The target is a cyclodipeptide synthase from Parachlamydiaceae. Its site for this 66-residue minibinder is a mostly helical surface, where hydrophobic side chains lie alongside polar and charged ones.

Target sequence: MNSYIWRQNFTATFTDQEKTVRGKLAFKTKDITWLETSAPVILPISIHSNFHEGFQGDFKMNAFISTIKKHVKGKITVLLTEKAHVKTLSLKYSNNFERAFEECLKSAHMLAQRYESIFENCNVVYWHSYICQDPYFKKIVELLEDLYSSDLNFQKLLHEDAEISYENLHHRESYMNKSLYIEKCIEDLIEQCACLLVLVNKGYKFQFYPGKPCLSTEYVNRIFVPKDNRISWIDVFLSIEKKTITPHNLHM

Starting binder: MSVDEQLRETRRQMRIVRRIIRILERLMDRTPKGSPIYKEALHQYRIAKILLFLLEAREERLKAMQ

Folding the sequences together gives this model.
């Protein structure tokens, strides 16, 4: 039994010579069976991330998607997570959920258009339809809400995730009541836990995500999903390397 | 594992979970609602109900793949 082979990172370098940009992509996982897999893979894409800022957004997204296309034989689903944070975001719109959702959907559509050629031959889907209209989603949410009322571990993890979100996301604005933010964030997080279970039932085996998973979704995955059915999480790291000082590099 | 084998295993697990749910329902029925025993049984019952629902969803998917 050789557990250290399972922790090997996949790395690749990429260059856009026209913009004098170099980068490094690393996939960190204990599960190397994603290489050449015929199993379906899921790529959740956050809508409100500095990942998309400037020309580096296109460069990073292309590196990410093209590398996965090169090494995965199965279906690649790009999940635009436009509704995943809408209850929390509605606080910026005077608790108007419908307006917050409309803005998130508009932003997701703009990203889909921006990355259209990059997402070629991928199954591009939206959270509000692909996840929320899944026949099992609503009942799973109801059951997880019931669990939340009695599972002290689940309560603790959701609150910790929500506090991390509060510190990281709305931070500089400080317009929001913290208690209300935590409440809305937990509601969104419960739906994100339900999303995980929906994706498991849809048959996904691998998730590539540029960021850390929530504590609550890891708990739900561990408690409710048999080991053989769990989605293997692949942590994605992208970095931009600067090799020379050129006009493009000076725009930083 | 074949789809048929996965379906048989899923159904086996469903039977076990249904039996656990029946046991927990009886325990809650005969136990005072404020007691620690009732509270722990209710917690386990909610976990079992979620697991059963997910197993039922898995059974539906596997039946469609036959």
């Amino acid at each position: 039994m050789n557990s250290y082979i399972w922790r090997q990172n996949f790395t690749a370098t990429f260059t856009d010579q026209e913009k004098t940009v170099r980068g490094k992509l690393a996939f960190k996982t204990k599960d190397i069976t994603w290489l050449e897999t015929s199993a379906p893979v899921i790529l959740p894409i956050s809508i409100h991330s500095n990942f998309h800022e400037g020309f580096q957004g296109d460069f990073k997204m292309n590196a990410f998607i093209s590398t996965i296309k090169k090494h995965v034989k199965g279906k690649i689903t790009v999940l635009l997570t436009e509704k995943a944070h809408v209850k929390t975001l509605s606080l910026k719109y005077s608790n108007n959920f419908e307006r917050a959702f409309e803005e998130c959907l508009k932003s997701a559509h703009m990203l889909a258009q921006r990355y259209e050629s990059i997402f070629e031959n991928c199954n591009v889907v939206y959270w509000h339809s692909y996840i929320c209209q899944d026949p099992y989603f609503k009942k799973i949410v109801e059951l997880l809400e019931d669990l939340y009322s009695s599972d002290l571990n689940f309560q603790k993890l959701l609150h910790e995730d929500a506090e991390i979100s509060y510190e990281n996301l709305h931070h500089r604005e400080s317009y929001m009541n913290k208690s209300l933010y935590i409440e809305k964030c937990i509601e969104d997080l419960i739906e994100q836990c339900a999303c995980l279970l929906v994706l498991v039932n849809k048959g996904y085996k691998f998730q590539f995500y540029p960021g850390k998973p929530c504590l609550s979704t890891e708990y739900v995955n561990r408690i409710f999903v048999p080991k053989d059915n769990r989605i293997s999480w692949i942590d994605v790291f992208l970095s931009i390397e600067k090799k020379t000082i050129t006009p493009h590099n000076l725009h930083m | 594992m074949s789809v048929d084998e996965q379906l048989r295993e899923t159904r086996r697990q469903m039977r076990i979970v249904r039996r656990i749910i029946r046991i927990l329902e009886r325990l809650m029925d005969r136990t005072p609602k404020g007691s620690p025993i009732y509270k722990e049984a209710l917690h386990q019952y909610r976990i079992a109900k979620i697991l059963l629902f997910l197993l039922e969803a898995r059974e539906e998917r596997l039946k469609a793949m036959q």

The binder meets the site with its second helix, where all the edits below fall. Binder residues I47, I50, F53, L54 and A57 face a largely hydrophobic patch that includes target Y136, I140, L143, L147, L197 and F224. At one end, binder H43 and R46 reach the area around target S150 and D151; at the other, binder R58 and R61 reach target N201. All structures here are predictions, and every change in binding is computed from them rather than measured.

Q: What does F53Q do to the starting binder?

A: It is predicted to diminish binding sharply. The binder's phenylalanine rests against target Y136, K139, I140 and L143, whereas the glutamine mutant cannot be placed reliably on the target. A polar amide is probably a poor substitute for a ring among these mostly nonpolar neighbours. The starting binder remains the working design.

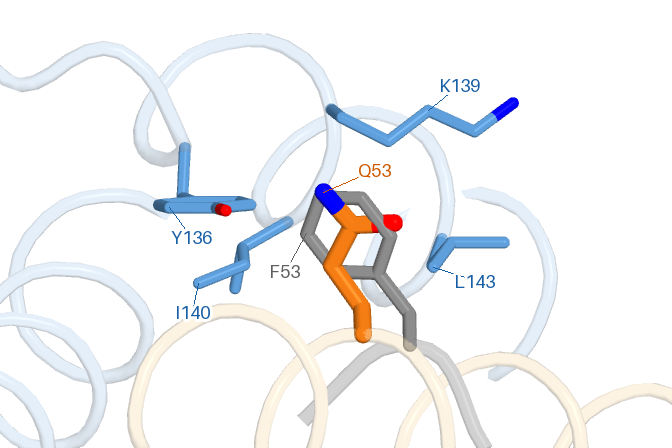
F53Q, with the old side chain in gray, the new one in orange, and target Y136, K139, I140 and L143 in blue. These views use one predicted model apiece and draw its polar contacts as dashes; some don't hold up in repeat predictions, and the text doesn't count them.

Q: How does I50V fare?

A: Predicted affinity is much higher. Isoleucine contacts target L143, L147 and F224; valine, one carbon smaller, keeps L143 and F224 but gives up L147. The contacts alone do not explain the gain, though the smaller side chain may let the helix settle more comfortably. I50V joins the working design.

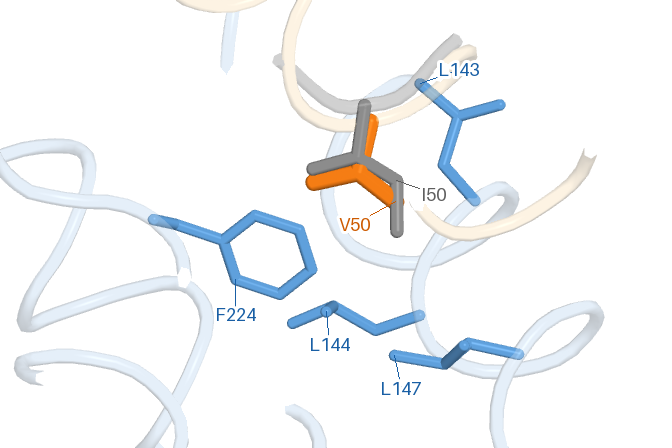
I50V beside target L143, L144, L147 and F224.

Q: What about V50W at the same position?

A: The predicted effect is strongly negative. Valine fits against target L143 and F224, but with tryptophan no dependable binding arrangement emerges. Together with the preference for valine over isoleucine, this suggests that room here is limited. The binder keeps V50.

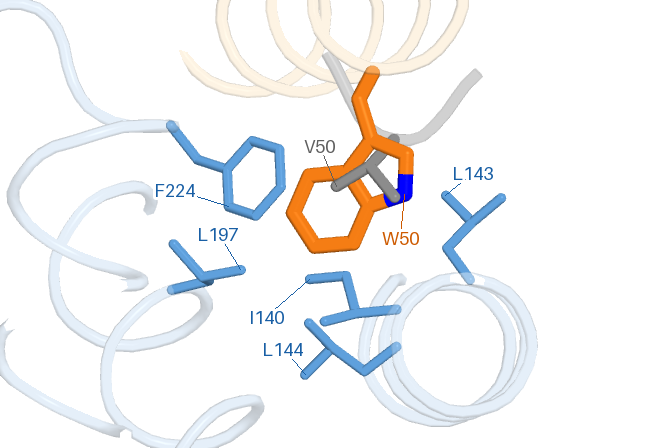
V50W with target I140, L143, L144, L197 and F224.

Q: What happens with H43N+A57I?

A: The pair is predicted to boost binding. Histidine at binder position 43 leans on target D151; asparagine keeps that contact and adds hydrogen bonds to target S150 and the D151 backbone. At position 57, isoleucine retains alanine's contact with target Y136 and extends to N201.

Meanwhile, binder L54 loses touch with target I140, and binder R58 loses its backbone hydrogen bond to target N201. Either the new hydrogen bonds or the fuller packing could outweigh those losses, so neither edit can take sole credit. Both are carried forward.

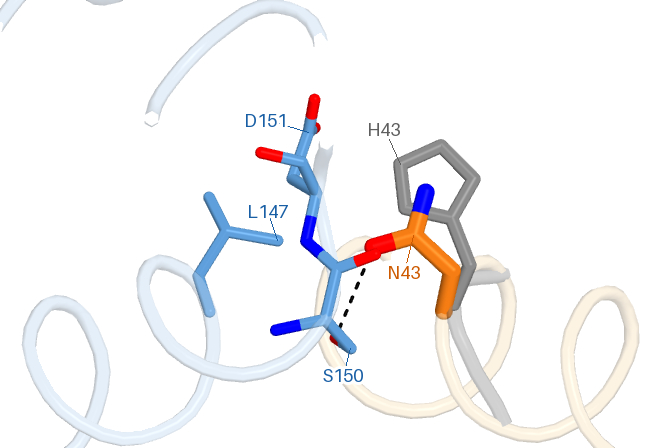
H43N near target L147, S150 and D151.

Q: What does a different ring do in F53H?

A: Predicted affinity is much lower. Phenylalanine's contacts with target Y136, K139, I140 and L143 give way to a complex too uncertain to interpret. Histidine is aromatic, but smaller and more polar, so a ring alone appears insufficient. F53 stays.

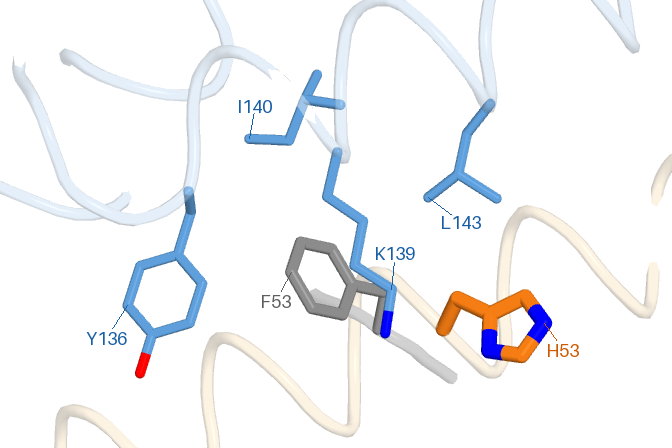
F53H among target Y136, K139, I140 and L143.

Q: How does the K49Q+F53V mutant compare?

A: It is predicted to diminish binding greatly. Binder position 49 only grazes target L143, whether lysine or glutamine. Valine at 53 still meets L143 but no longer reaches target Y136, K139 or I140. That lost coverage is the likelier cause, although the two edits are not tested separately. Neither is kept.

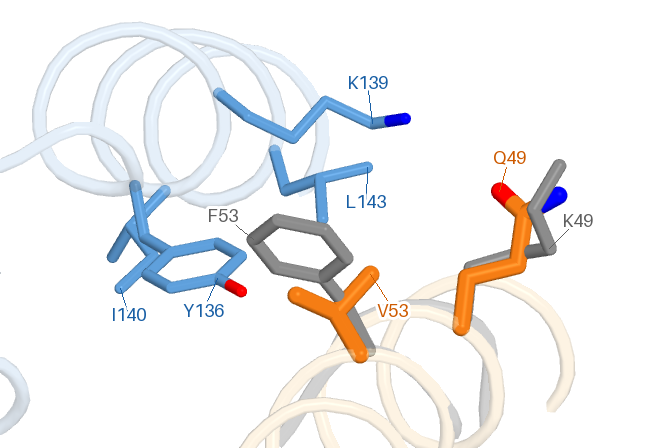
K49Q+F53V with target Y136, K139, I140 and L143.

Q: What comes of R46I+I57L?

A: The predicted effect is large and negative. Binder R46 hydrogen-bonds to target S149, S150 and the backbone of D146, which an isoleucine side chain cannot do. The mutant sits differently on the target: I46 lands on target L197 and V200, while position 57 leaves target Y136 and N201 for S150 and D151. Losing a polar anchor may drive the move, but I57L could also contribute. The working design is unchanged.

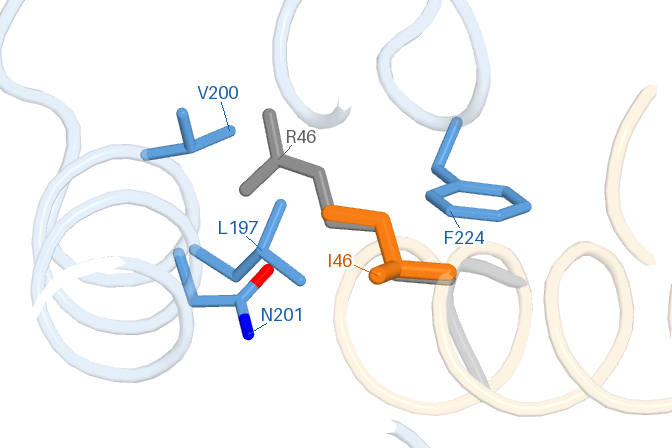
R46I with target L197, V200, N201 and F224, the old binder overlaid on the mutant's pose.

Q: What does swapping isomers do in I47L?

A: Predicted affinity is about the same. Both side chains contact target F224, and leucine also reaches target L147. Either hydrophobic shape seems to serve, and an extra contact need not bring a benefit. The working design retains I47.

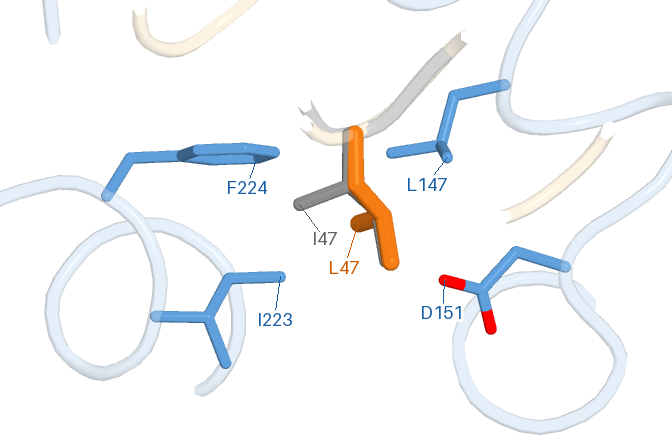
I47L alongside target L147, D151, I223 and F224.

Q: What is the effect of R46N?

A: The predicted effect is positive. Asparagine preserves arginine's hydrogen bonds to target S150 and the D146 backbone and still lies against D146 and L147, though the bond to S149 goes. Binder L42 now also touches target S150. A shorter side chain may provide much the same anchoring with less flexibility to give up on binding. R46N enters the working design.

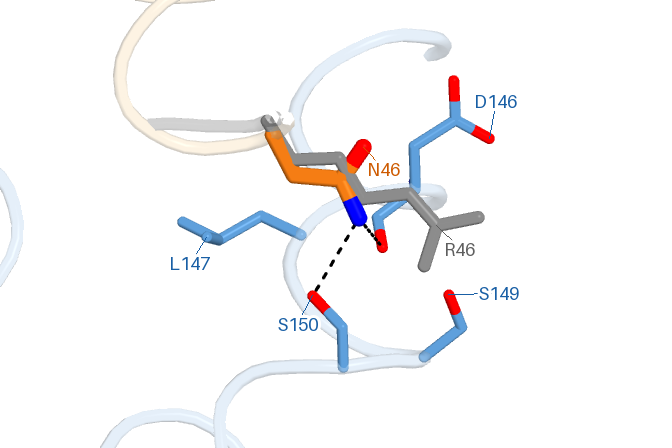
R46N next to target D146, L147, S149 and S150.

Q: And what follows from N46V?

A: Predicted affinity is far lower. Asparagine's hydrogen bonds to target D146 and S150 disappear, and the binder shifts so that valine meets target L197. This echoes the mutant containing R46I, now with a single edit, and supports the idea that hydrogen bonding at position 46 helps hold the helix in place. N46 stays.

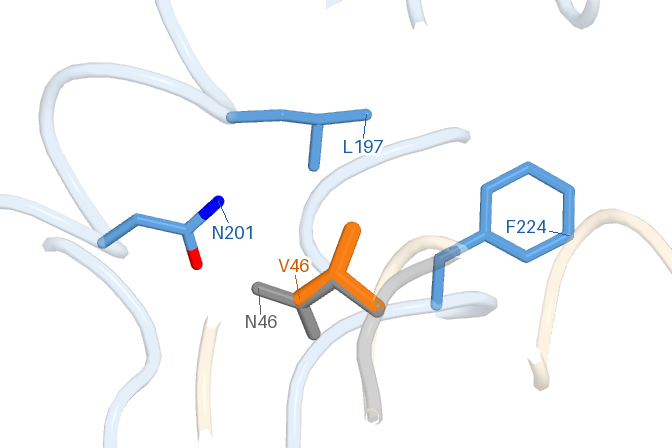
N46V with target L197, N201 and F224, the old binder superimposed on the mutant's pose.

Q: How does exchanging one positive residue for another, R58K, turn out?

A: Predicted binding is essentially unchanged. Binder R58 hydrogen-bonds to target N229 in the starting complex, but in the working design it only brushes that residue, as does lysine. So marginal a contact probably gives little reason to prefer either. The edit is not adopted.

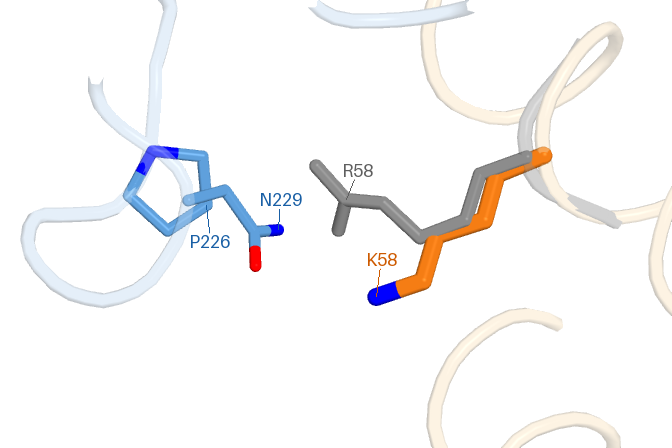
R58K near target P226 and N229.

Q: Where does F53W leave the design?

A: It is predicted to diminish binding substantially. Tryptophan keeps target Y136, K139 and L143 as neighbours but loses I140, while binder K49 comes to rest on L143. The larger ring system may be unable to sit as phenylalanine does. Since the smaller and more polar replacements also fare poorly, shape seems to matter along with hydrophobicity. F53 is retained.

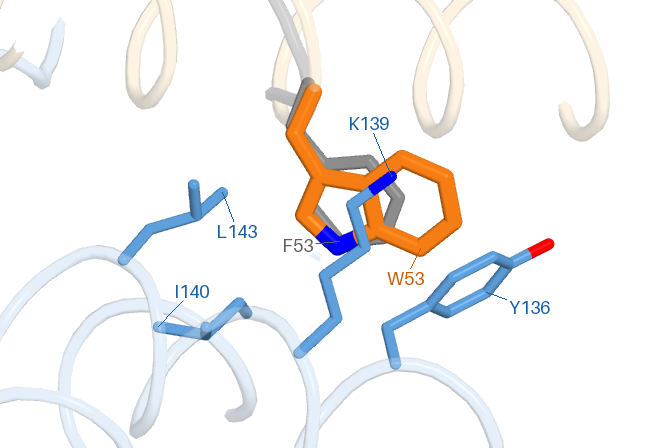
F53W amid target Y136, K139, I140 and L143.

Q: What does N46H bring?

A: The predicted effect is roughly neutral. Like asparagine, histidine hydrogen-bonds to target S150 and the D146 backbone and lies against D146 and L147, although binder N43 loses its own hydrogen bond to S150. This fits a position that favours compact hydrogen-bonding side chains without requiring an amide. The working design keeps N46.

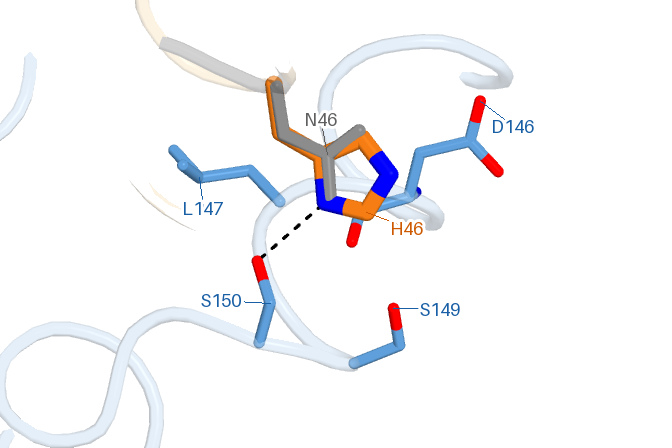
N46H beside target D146, L147, S149 and S150.

Q: How does L42V+L54K perform?

A: Predicted affinity is much lower. In the working design, binder L42 touches target S150, and binder L54 nestles against target L197 and F224. The mutant has no trustworthy placement, so its contacts are unknown. Putting a charge against that hydrophobic pair is a plausible cause, but valine's weaker helix preference at 42 could matter too. Both edits are dropped.

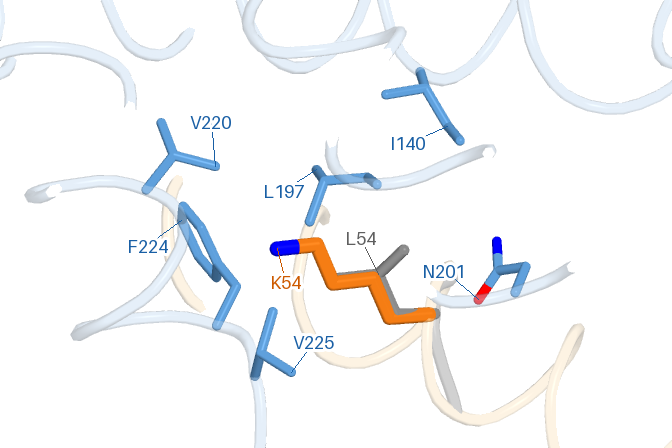
L54K overlaid on the earlier design's pose, with target I140, L197, N201, V220, F224 and V225.

Q: What results from I57F+R61N?

A: The predicted effect is strongly negative. Phenylalanine at binder position 57 contacts target Y136 and N201, just as isoleucine does. Binder R61 lies against target N201 and hydrogen-bonds to its backbone, whereas asparagine makes a hydrogen bond to N201 without that packing. These modest differences do not readily explain so large a drop; crowding at 57 and lost reach at 61 are both possible. Neither edit is carried forward.

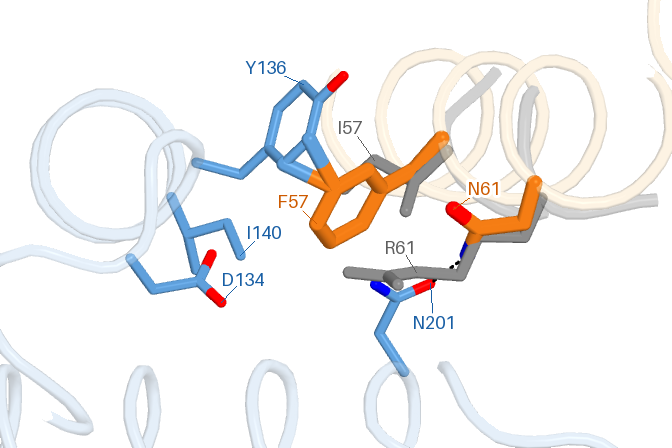
I57F+R61N with target D134, Y136, I140 and N201.

The best design overall carries H43N+R46N+I50V+A57I. Its predicted affinity is much higher than the starting binder's, and its interface is modelled with confidence.

Final binder: MSVDEQLRETRRQMRIVRRIIRILERLMDRTPKGSPIYKEALNQYNIAKVLLFLLEIREERLKAMQ

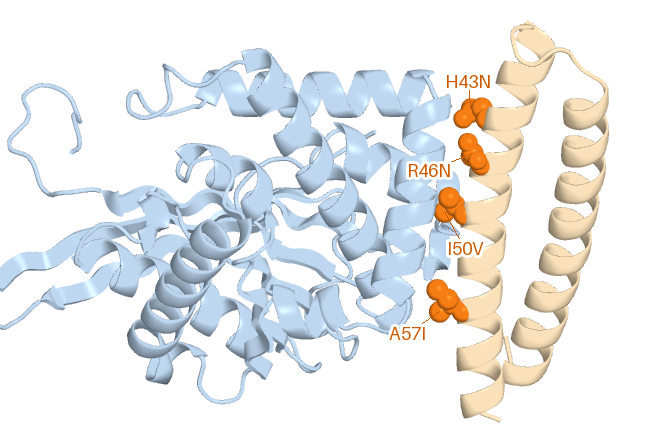
The whole final complex, with the target in pale blue, the binder in pale orange, and side chains that differ from the start as orange spheres.

For this target, the predictions favour a helix with a closely fitted hydrophobic middle and hydrogen bonds at both ends. In the middle, they prefer phenylalanine at binder position 53, spanning target Y136, K139, I140 and L143, and a small valine at 50, which in the final design meets target L143, L144 and F224. Binder position 47 accepts isoleucine or leucine against target F224, while binder L54 covers target L197 and F224.

At the end near target D146, S150 and D151, compact polar side chains are favoured: asparagine or histidine at binder position 46, and asparagine at 43, whose benefit is seen only together with isoleucine at 57. At the other end, binder I57 bridges target Y136 and N201, binder E60 hydrogen-bonds to Y136, and binder R61 bonds to the N201 backbone. Binder position 58 takes arginine or lysine about equally.

The predictions argue against bulk at binder position 50, a nonpolar residue at 46, and smaller, larger or more polar replacements for F53. With less certainty, because the edits come in pairs, they also discourage a charge at 54 and a large ring at 57 combined with a shorter side chain at 61.